Interviewer: The target is profilin from Caenogastropoda: MEVSEKQSLLSAAPPLSKARSLAVKSTPAAARSTAPAVTWQDYVHVLLMESGNVARAAIHGTKDGQLLGCTEDLCLSQEQVANLVRGFEDCTHLRTEGVQVGSETFTLTRVTDHRIMVGRDACTGGGCVIYRCDSCLIAAVYEDGNHPGGCYTLVTRLGDFLVERGY

The starting binder is a minibinder: GADEVLAQYSDEQIARLYDLFAAEKRRELAAKGFPPDAIEKFRGSPDPLAEAQIYPEPFAAFILQ

Folding the sequences together gives this model.
């Protein structure tokens, strides 16, 4: 399949827009290369945000809640990370207090395989998908107009990759 | 937005366009330095119509270019 086949199927189109980098929030991996290397912020922006199905996202260390990468409008506190991590083993507190993700609180819908947590906000039509890797936690928030299944798939693809890589 | 762009095309056109998009996206990720096992998560599926719902904005941008 080639570029010329695409042109025969479609009208001419403008070039793809480039997303802004949040490299300033990169953690230790960014310090070790003389050429651009893929950072935690690149995983957030390129693999989650550029999809169009994730409104905001963050990745934190599970042990201490350390921020690894995030969009400018989402950062979890250390307490929020700890509460979410505990919720994968025992979700009792999350069922009563809600799933707190930055400034937003969602109703817990389910936890699957001690790895994937889904929350919903019926008032807004939005929700969250949270993936617990062994050493890091992915939190993604979608809004009304996003496809929740798309957000779920993106987060699980990234989480599975990170787990396979030992995170 | 992306819903309006995709609505202009038949299911068959979307499926073929998605195959082209996915191949280009995998090449772009490799050029940015993403590891092959991360890129493999963007493999095409037997159901490209379902896959097109996962990346609506970049897919719509690909169609418009």
């Amino acid at each position: 399949m080639e570029v010329s086949e695409k042109q025969s199927l479609l009208s001419a189109a403008p070039p793809l827009s480039k997303a802004r980098s949040l490299a300033v929030k990169s953690t230790p991996a960014a310090a070790r290369s003389t050429a651009p290397a893929v950072t935690w912020q690149d995983y957030v922006h390129v693999l989650l945000m550029e999809s169009g199905n994730v409104a905001r996202a963050a990745i934190h260390g599970t042990k201490d809640g350390q921020l690894l990468g995030c969009t400018e409008d989402l950062c979890l506190s250390q307490e929020q990370v700890a509460n979410l991590v505990r919720g994968f083993e025992d979700c009792t507190h999350l069922r009563t207090e809600g799933v707190q993700v930055g400034s937003e609180t969602f109703t817990l819908t389910r936890v699957t395989d001690h790895r994937i947590m889904v929350g919903r906000d019926a008032c807004t039509g939005g929700g969250c998908v949270i993936y617990r890797c062994d050493s890091c936690l992915i939190a993604a928030v979608y809004e009304d107009g996003n496809h929740p299944g798309g957000c779920y798939t993106l987060v699980t693809r990234l989480g599975d990759f990170l787990v396979e890589r030992g995170y | 937005g992306a819903d309006e762009v995709l609505a202009q095309y038949s299911d068959e056109q979307i499926a073929r366009l998605y195959d082209l998009f996915a191949a280009e996206k995998r090449r772009e990720l490799a050029a940015k330095g993403f590891p092959p096992d991360a890129i493999e998560k963007f493999r095409g599926s037997p159901d490209p119509l379902a896959e097109a719902q996962i990346y609506p904005e970049p897919f719509a941008a690909f169609i418009l270019q």

Designer: All structures and binding outcomes here come from computation, and none is measured.

Interviewer: The first candidate changes the binder with Y9->F, P35->K and D37->P. How does it fare?

Designer: It ranks far worse, with no reliable placement on the target. In the parent sequence, loop residue P35 rests against target F161 and R165, and D37 in helix 3 touches F161 and forms a salt bridge with R165. Y9, in another loop, has no steady contact. Removing an acid and adding a lysine near that arginine may hurt, but the substitutions cannot be separated.

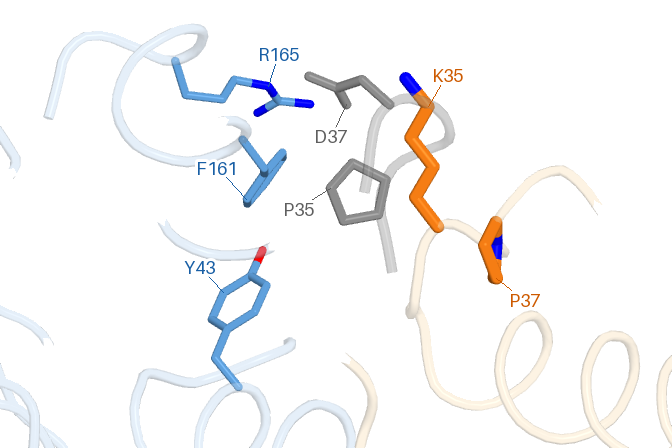
P35->K and D37->P are overlaid on the parent pose, with old side chains gray, new ones orange, and target Y43, F161 and R165 blue. In every panel, a dashed line is a polar contact in that particular model; some don't hold up in repeat predictions, and the text doesn't count them.

Interviewer: What about G33->R with L64->M?

Designer: Predicted affinity is far lower, and the pose is uncertain. Loop residue G33 only grazes target V38, and L64 in helix 5 has no lasting contact. The loop may need glycine's flexibility, though the contacts do not settle it.

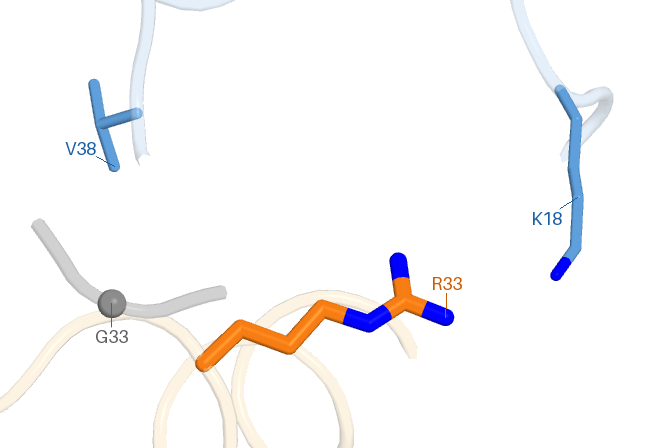
G33->R is overlaid on the parent pose near target K18 and V38.

Interviewer: And Y55->Q with I63->V?

Designer: This candidate ranks far worse and has no dependable pose. Y55, in the loop before helix 5, lies against target S51 and L154 and hydrogen bonds to R157, while I63 in that helix makes no steady contact. Glutamine may lack the greasy surface this spot needs, but either substitution could contribute.

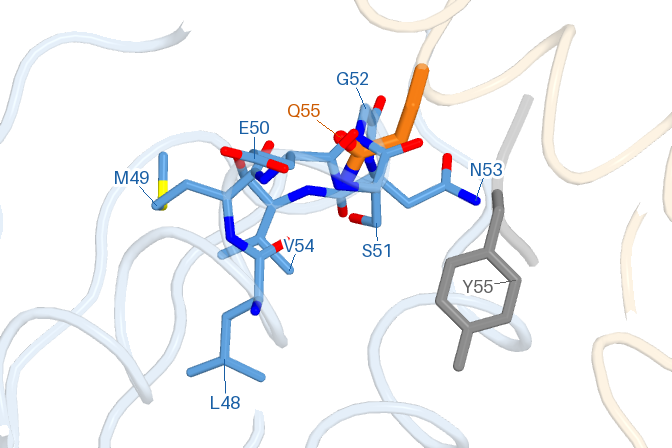
Y55->Q is overlaid on the parent pose beside target residues L48 through V54.

Interviewer: What does F62->M do alone?

Designer: It is expected to be a far weaker binder, with no trustworthy pose. F62 in helix 5 has no steady target contact in the parent sequence, so contacts offer no explanation. Its ring might support the binder's fold.

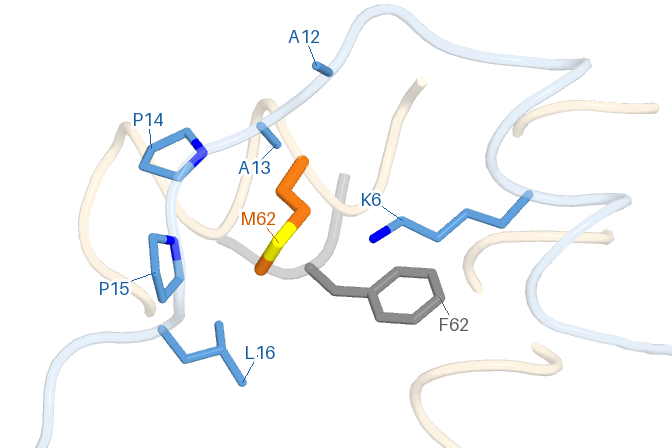
F62->M is overlaid on the parent pose near target K6 and A12 through L16.

Interviewer: How about A38->V, Q53->R and Y55->L together?

Designer: The candidate ranks better and becomes the parent sequence. In helix 3, valine keeps alanine's contact with target F161 and also reaches L47, plausibly filling more of that hydrophobic patch. R53 in helix 4 keeps the backbone hydrogen bond to target N53 but loses glutamine's bond to H147. L55 retains only target S51.

The pose shifts, and binder R43 gains a hydrogen bond to the backbone of target V46. Binder K25, L29 and P35 lose their links to target E50, L47 and F161, respectively. No single substitution can take the credit.

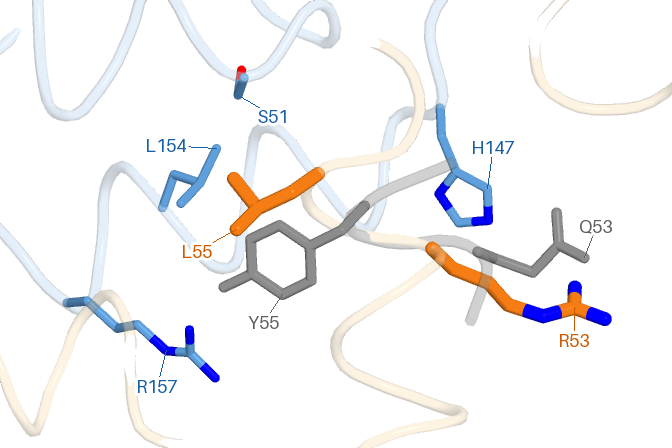
Y55->L and Q53->R appear with target S51, H147, L154 and R157.

Interviewer: What happens with E57->V?

Designer: Predicted affinity is higher, so valine is carried forward. Both side chains sit in helix 5 against target G52, although the pose moves. A compact, uncharged residue may fit that exposed backbone better than an acid, but no new contact explains the gain.

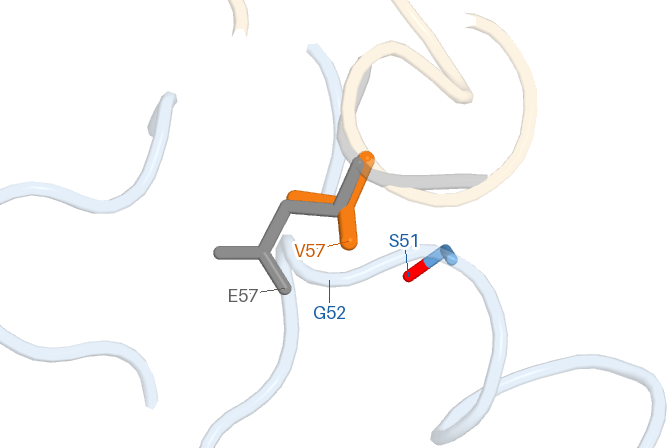
E57->V is shown beside target S51 and G52.

Interviewer: Next come D3->K, A31->S and K32->R.

Designer: They rank about level with the parent sequence, which stays. Position 3 in helix 1 loses a faint contact with target H147. In helix 2, position 31 has no steady partner either way, and R32 brushes target P36, V38, V46 and E50 just as lysine does. These positions seem peripheral.

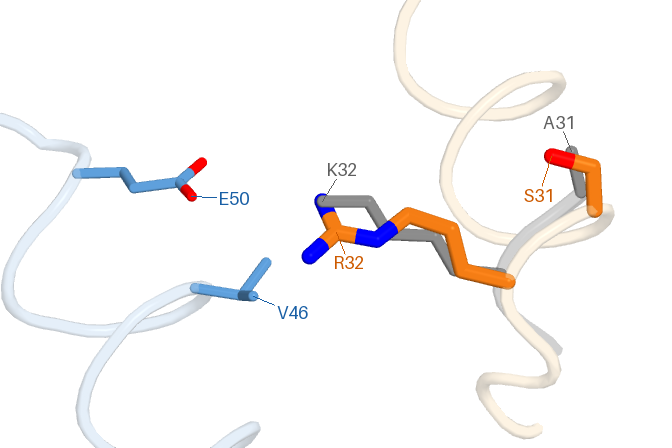
K32->R and A31->S appear with target V46 and E50.

Interviewer: What about L29->F with F42->W?

Designer: That candidate ranks far worse, and its placement is unreliable. L29 in helix 2 only skims target V46 and L47, but F42 in helix 3 nestles among target L47, L154, R157 and L158. Tryptophan may be too large for that pocket, though the added bulk at 29 could also matter.

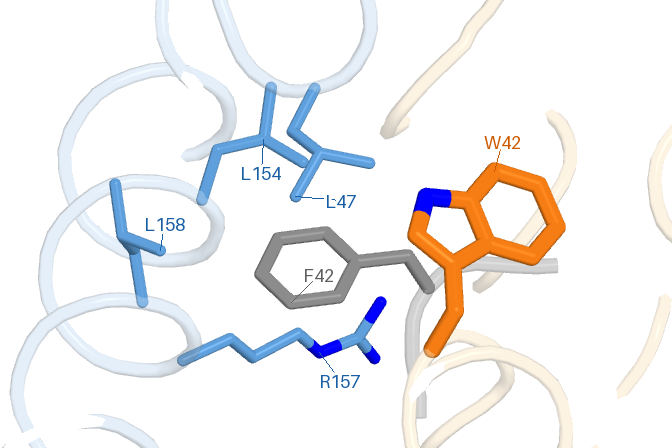
F42->W is overlaid on the parent pose among target L47, L154, R157 and L158.

Interviewer: And L55->Y by itself?

Designer: Predicted affinity is far lower. Tyrosine adds target L154 to leucine's contact with S51, but makes no hydrogen bond to R157. The pose shifts: binder Y9 meets target L10, binder L17 meets target L9 and L10, and binder R43 loses its bond to target V46. The added contacts do not explain the drop; perhaps the ring and R43 favor different poses.

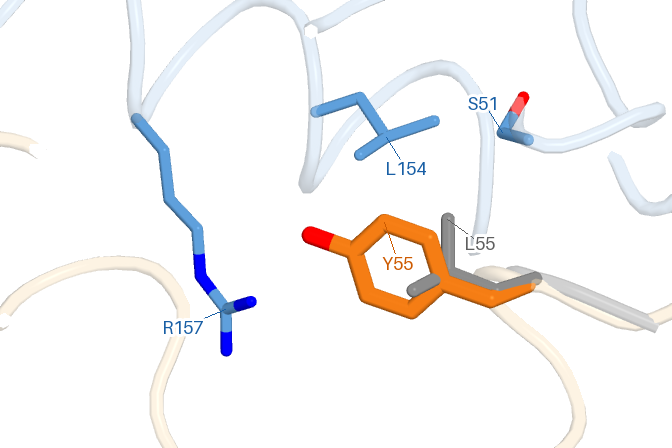
L55->Y is shown with target S51, L154 and R157, the old binder overlaid on the new pose.

Interviewer: How does D3->N with V57->M compare?

Designer: It ranks worse. N3 loses the slight touch on target H147, and methionine gives up valine's fit against target G52, merely brushing S51 and N53. As the pose moves, binder Y9 reaches target L10, and binder R16 and L17 reach target L9. Since position 3 tolerates lysine in an earlier candidate, the long methionine is the likelier cause.

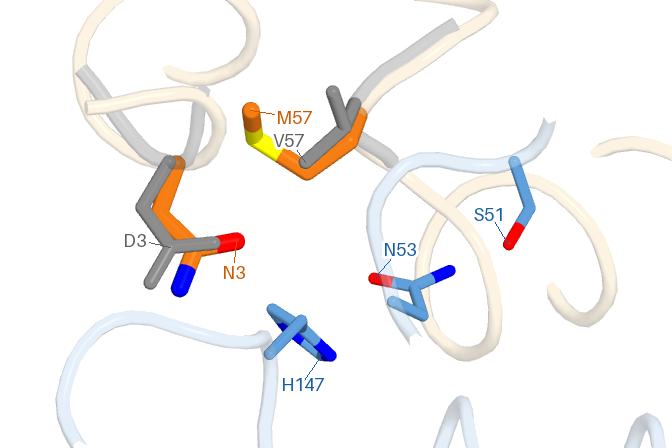
V57->M and D3->N appear with target S51, N53 and H147, the old binder overlaid on the new pose.

Interviewer: What about R43->Y together with L55->Y?

Designer: This is expected to be a stronger binder, and it becomes the parent sequence. Binder Y43 in helix 3 gives up arginine's bond to target V46 and has no steady contact. Y55 now touches target S51 and L154 and hydrogen bonds to R157. In the shifted pose, binder L29, P35 and K41 gain contacts with target L47, F161 and D160, respectively, while binder V38 leaves target L47 and K41 stops resting against R157.

Because L55->Y alone ranks far worse, the substitution at 43 makes the difference. Replacing arginine may free the binder to settle where Y55 can use both its ring and its hydroxyl.

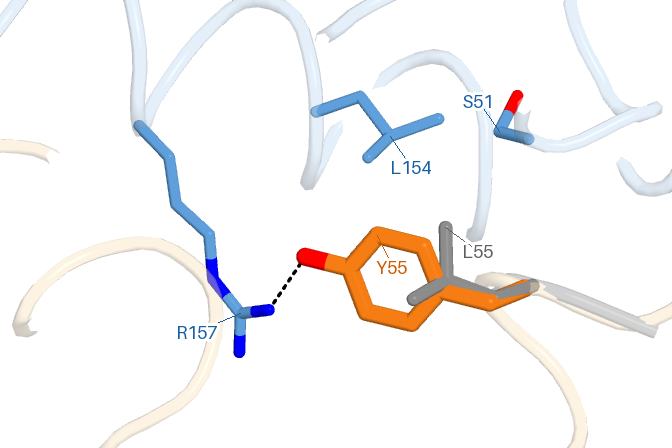
L55->Y is shown with target S51, L154 and R157, the old binder overlaid on the new pose.

Interviewer: What do L20->R, F42->M and Y55->L do?

Designer: Predicted affinity is lower. L20 in helix 2 lies along target E2, E5 and K6, and arginine holds none of them. M42 loses target L47, and L55 keeps only L154. The pose shifts, giving binder K32 a salt bridge to target E50 but costing the backbone hydrogen bonds of binder K41 and R53. All three substituted positions lose contacts, so any could be responsible.

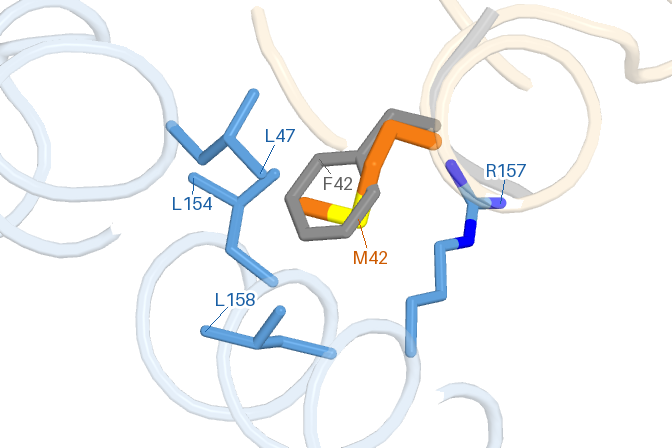
F42->M is shown among target L47, L154, R157 and L158.

Interviewer: And R26->K with V38->A?

Designer: The ranking is essentially unchanged, so neither is kept. Position 26 in helix 2 has no steady partner with either residue. Alanine keeps target F161 but loses target Y43, while binder K25 gains a salt bridge to target E50 and binder K41 leans on R157 again. Those gains may offset the smaller side chain.

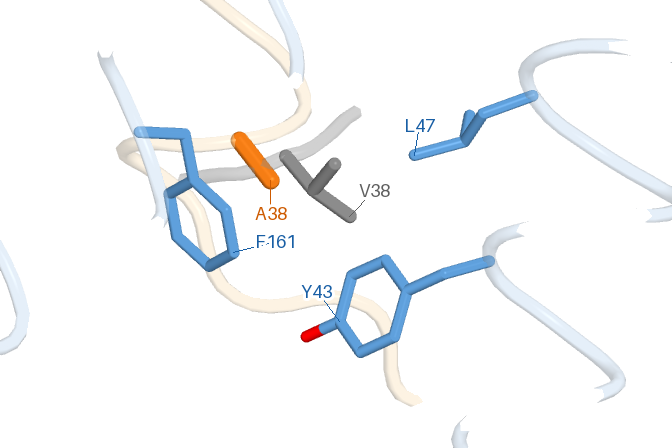
V38->A appears with target Y43, L47 and F161.

Interviewer: How about L17->F, P56->L and V57->T?

Designer: Predicted affinity stays about the same, and the parent sequence stands. F17 in helix 2 loses leucine's contacts with target L9 and L10. In helix 5, L56 leaves target N53, and T57 only grazes G52, without valine's backbone hydrogen bond to S51. The pose moves, and binder P58 leaves target E50 as K25 pairs with it. The contacts do not explain why these losses cost so little.

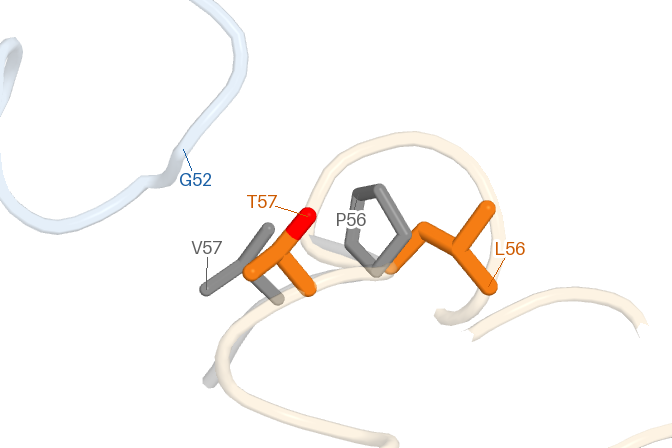
V57->T and P56->L appear near target G52, the old binder overlaid on the new pose.

Interviewer: What about F42->Y with V57->A?

Designer: It is expected to be a weaker binder. Tyrosine touches the same pocket residues as phenylalanine, exchanging a backbone hydrogen bond with target R157 for bonds to the backbone of L154 and L158. Alanine loses the bond to target S51 and only skims S51 and G52. Burying a hydroxyl may be costly, or alanine may be too small.

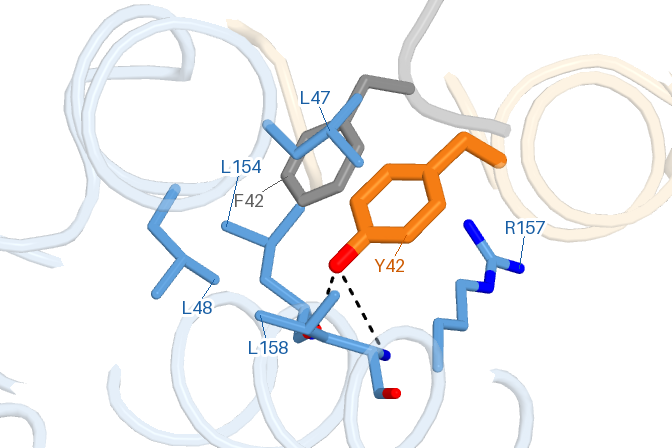
F42->Y is shown among target L47, L48, L154, R157 and L158.

Interviewer: And A31->E with V38->L?

Designer: The candidate ranks about the same and is not carried forward. E31 loses a faint touch on target A35. Leucine adds target L47 to valine's contacts with target Y43 and F161, but binder L29 lets go of L47, so one hydrophobic contact seems to replace another.

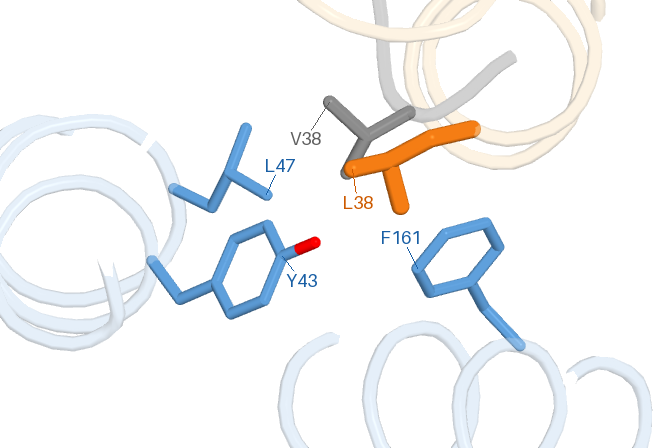
V38->L appears with target Y43, L47 and F161.

Interviewer: What does R16->Q do?

Designer: There is no real change in predicted affinity, and R16 stays. Glutamine loses this helix 2 position's contact with target L9, which apparently contributes little.

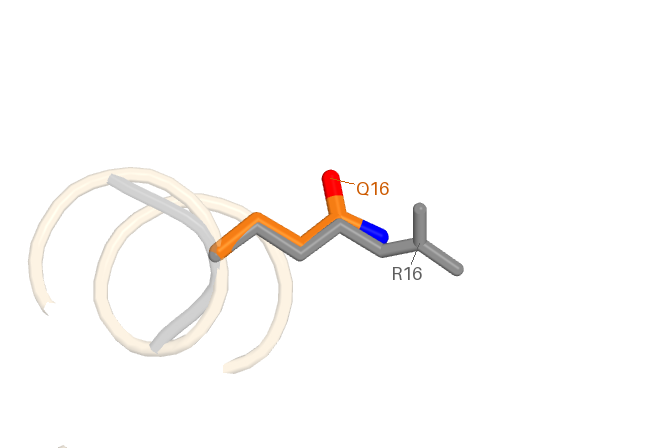
R16->Q is shown with the old binder overlaid on the new pose and no target residue close enough to draw.

Interviewer: Which design is best overall?

Designer: The one carrying A38->V, R43->Y, Q53->R and E57->V, with Y55 restored. It ranks far better than the start, and its interface is predicted with confidence: GADEVLAQYSDEQIARLYDLFAAEKRRELAAKGFPPDVIEKFYGSPDPLAEARIYPVPFAAFILQ

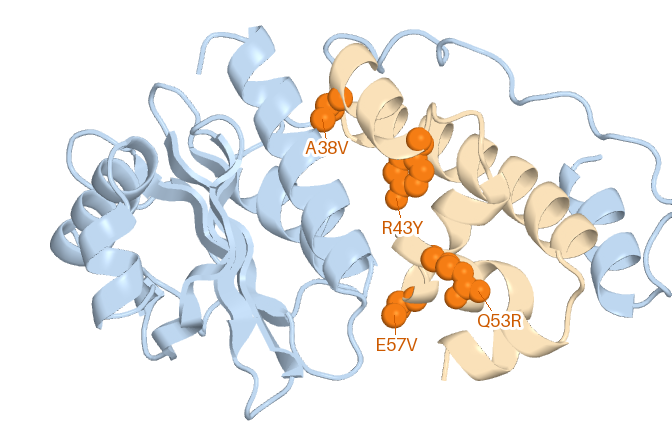
The final complex shows the target in pale blue and the binder in pale orange, with side chains that differ from the start as orange spheres.

Interviewer: What does this target want from a binder?

Designer: The predictions favor a hydrophobic center, with binder F42 among target L47, L154, R157 and L158, F34 against target V38, Y43, V46 and L47, and I54 against target T153 and L154. Binder P35 and a nonpolar residue at 38, where alanine, valine and leucine all seem acceptable, cover target F161. Around these, binder D37, E51, K41 and R27 form salt bridges with target R165, R157, E164 and E2, respectively, though none is tested alone.

Compact valine at binder position 57 is favored over glutamate beside target G52. Tyrosine at 55 is favored when 43 is also tyrosine, and disfavored when 43 is arginine. Binder F62, which meets target K6 in the final pose, is best kept over methionine. More tentatively, since these substitutions come in groups, the predictions argue against replacing F42, putting methionine or alanine at 57, or disturbing G33, P35 and D37.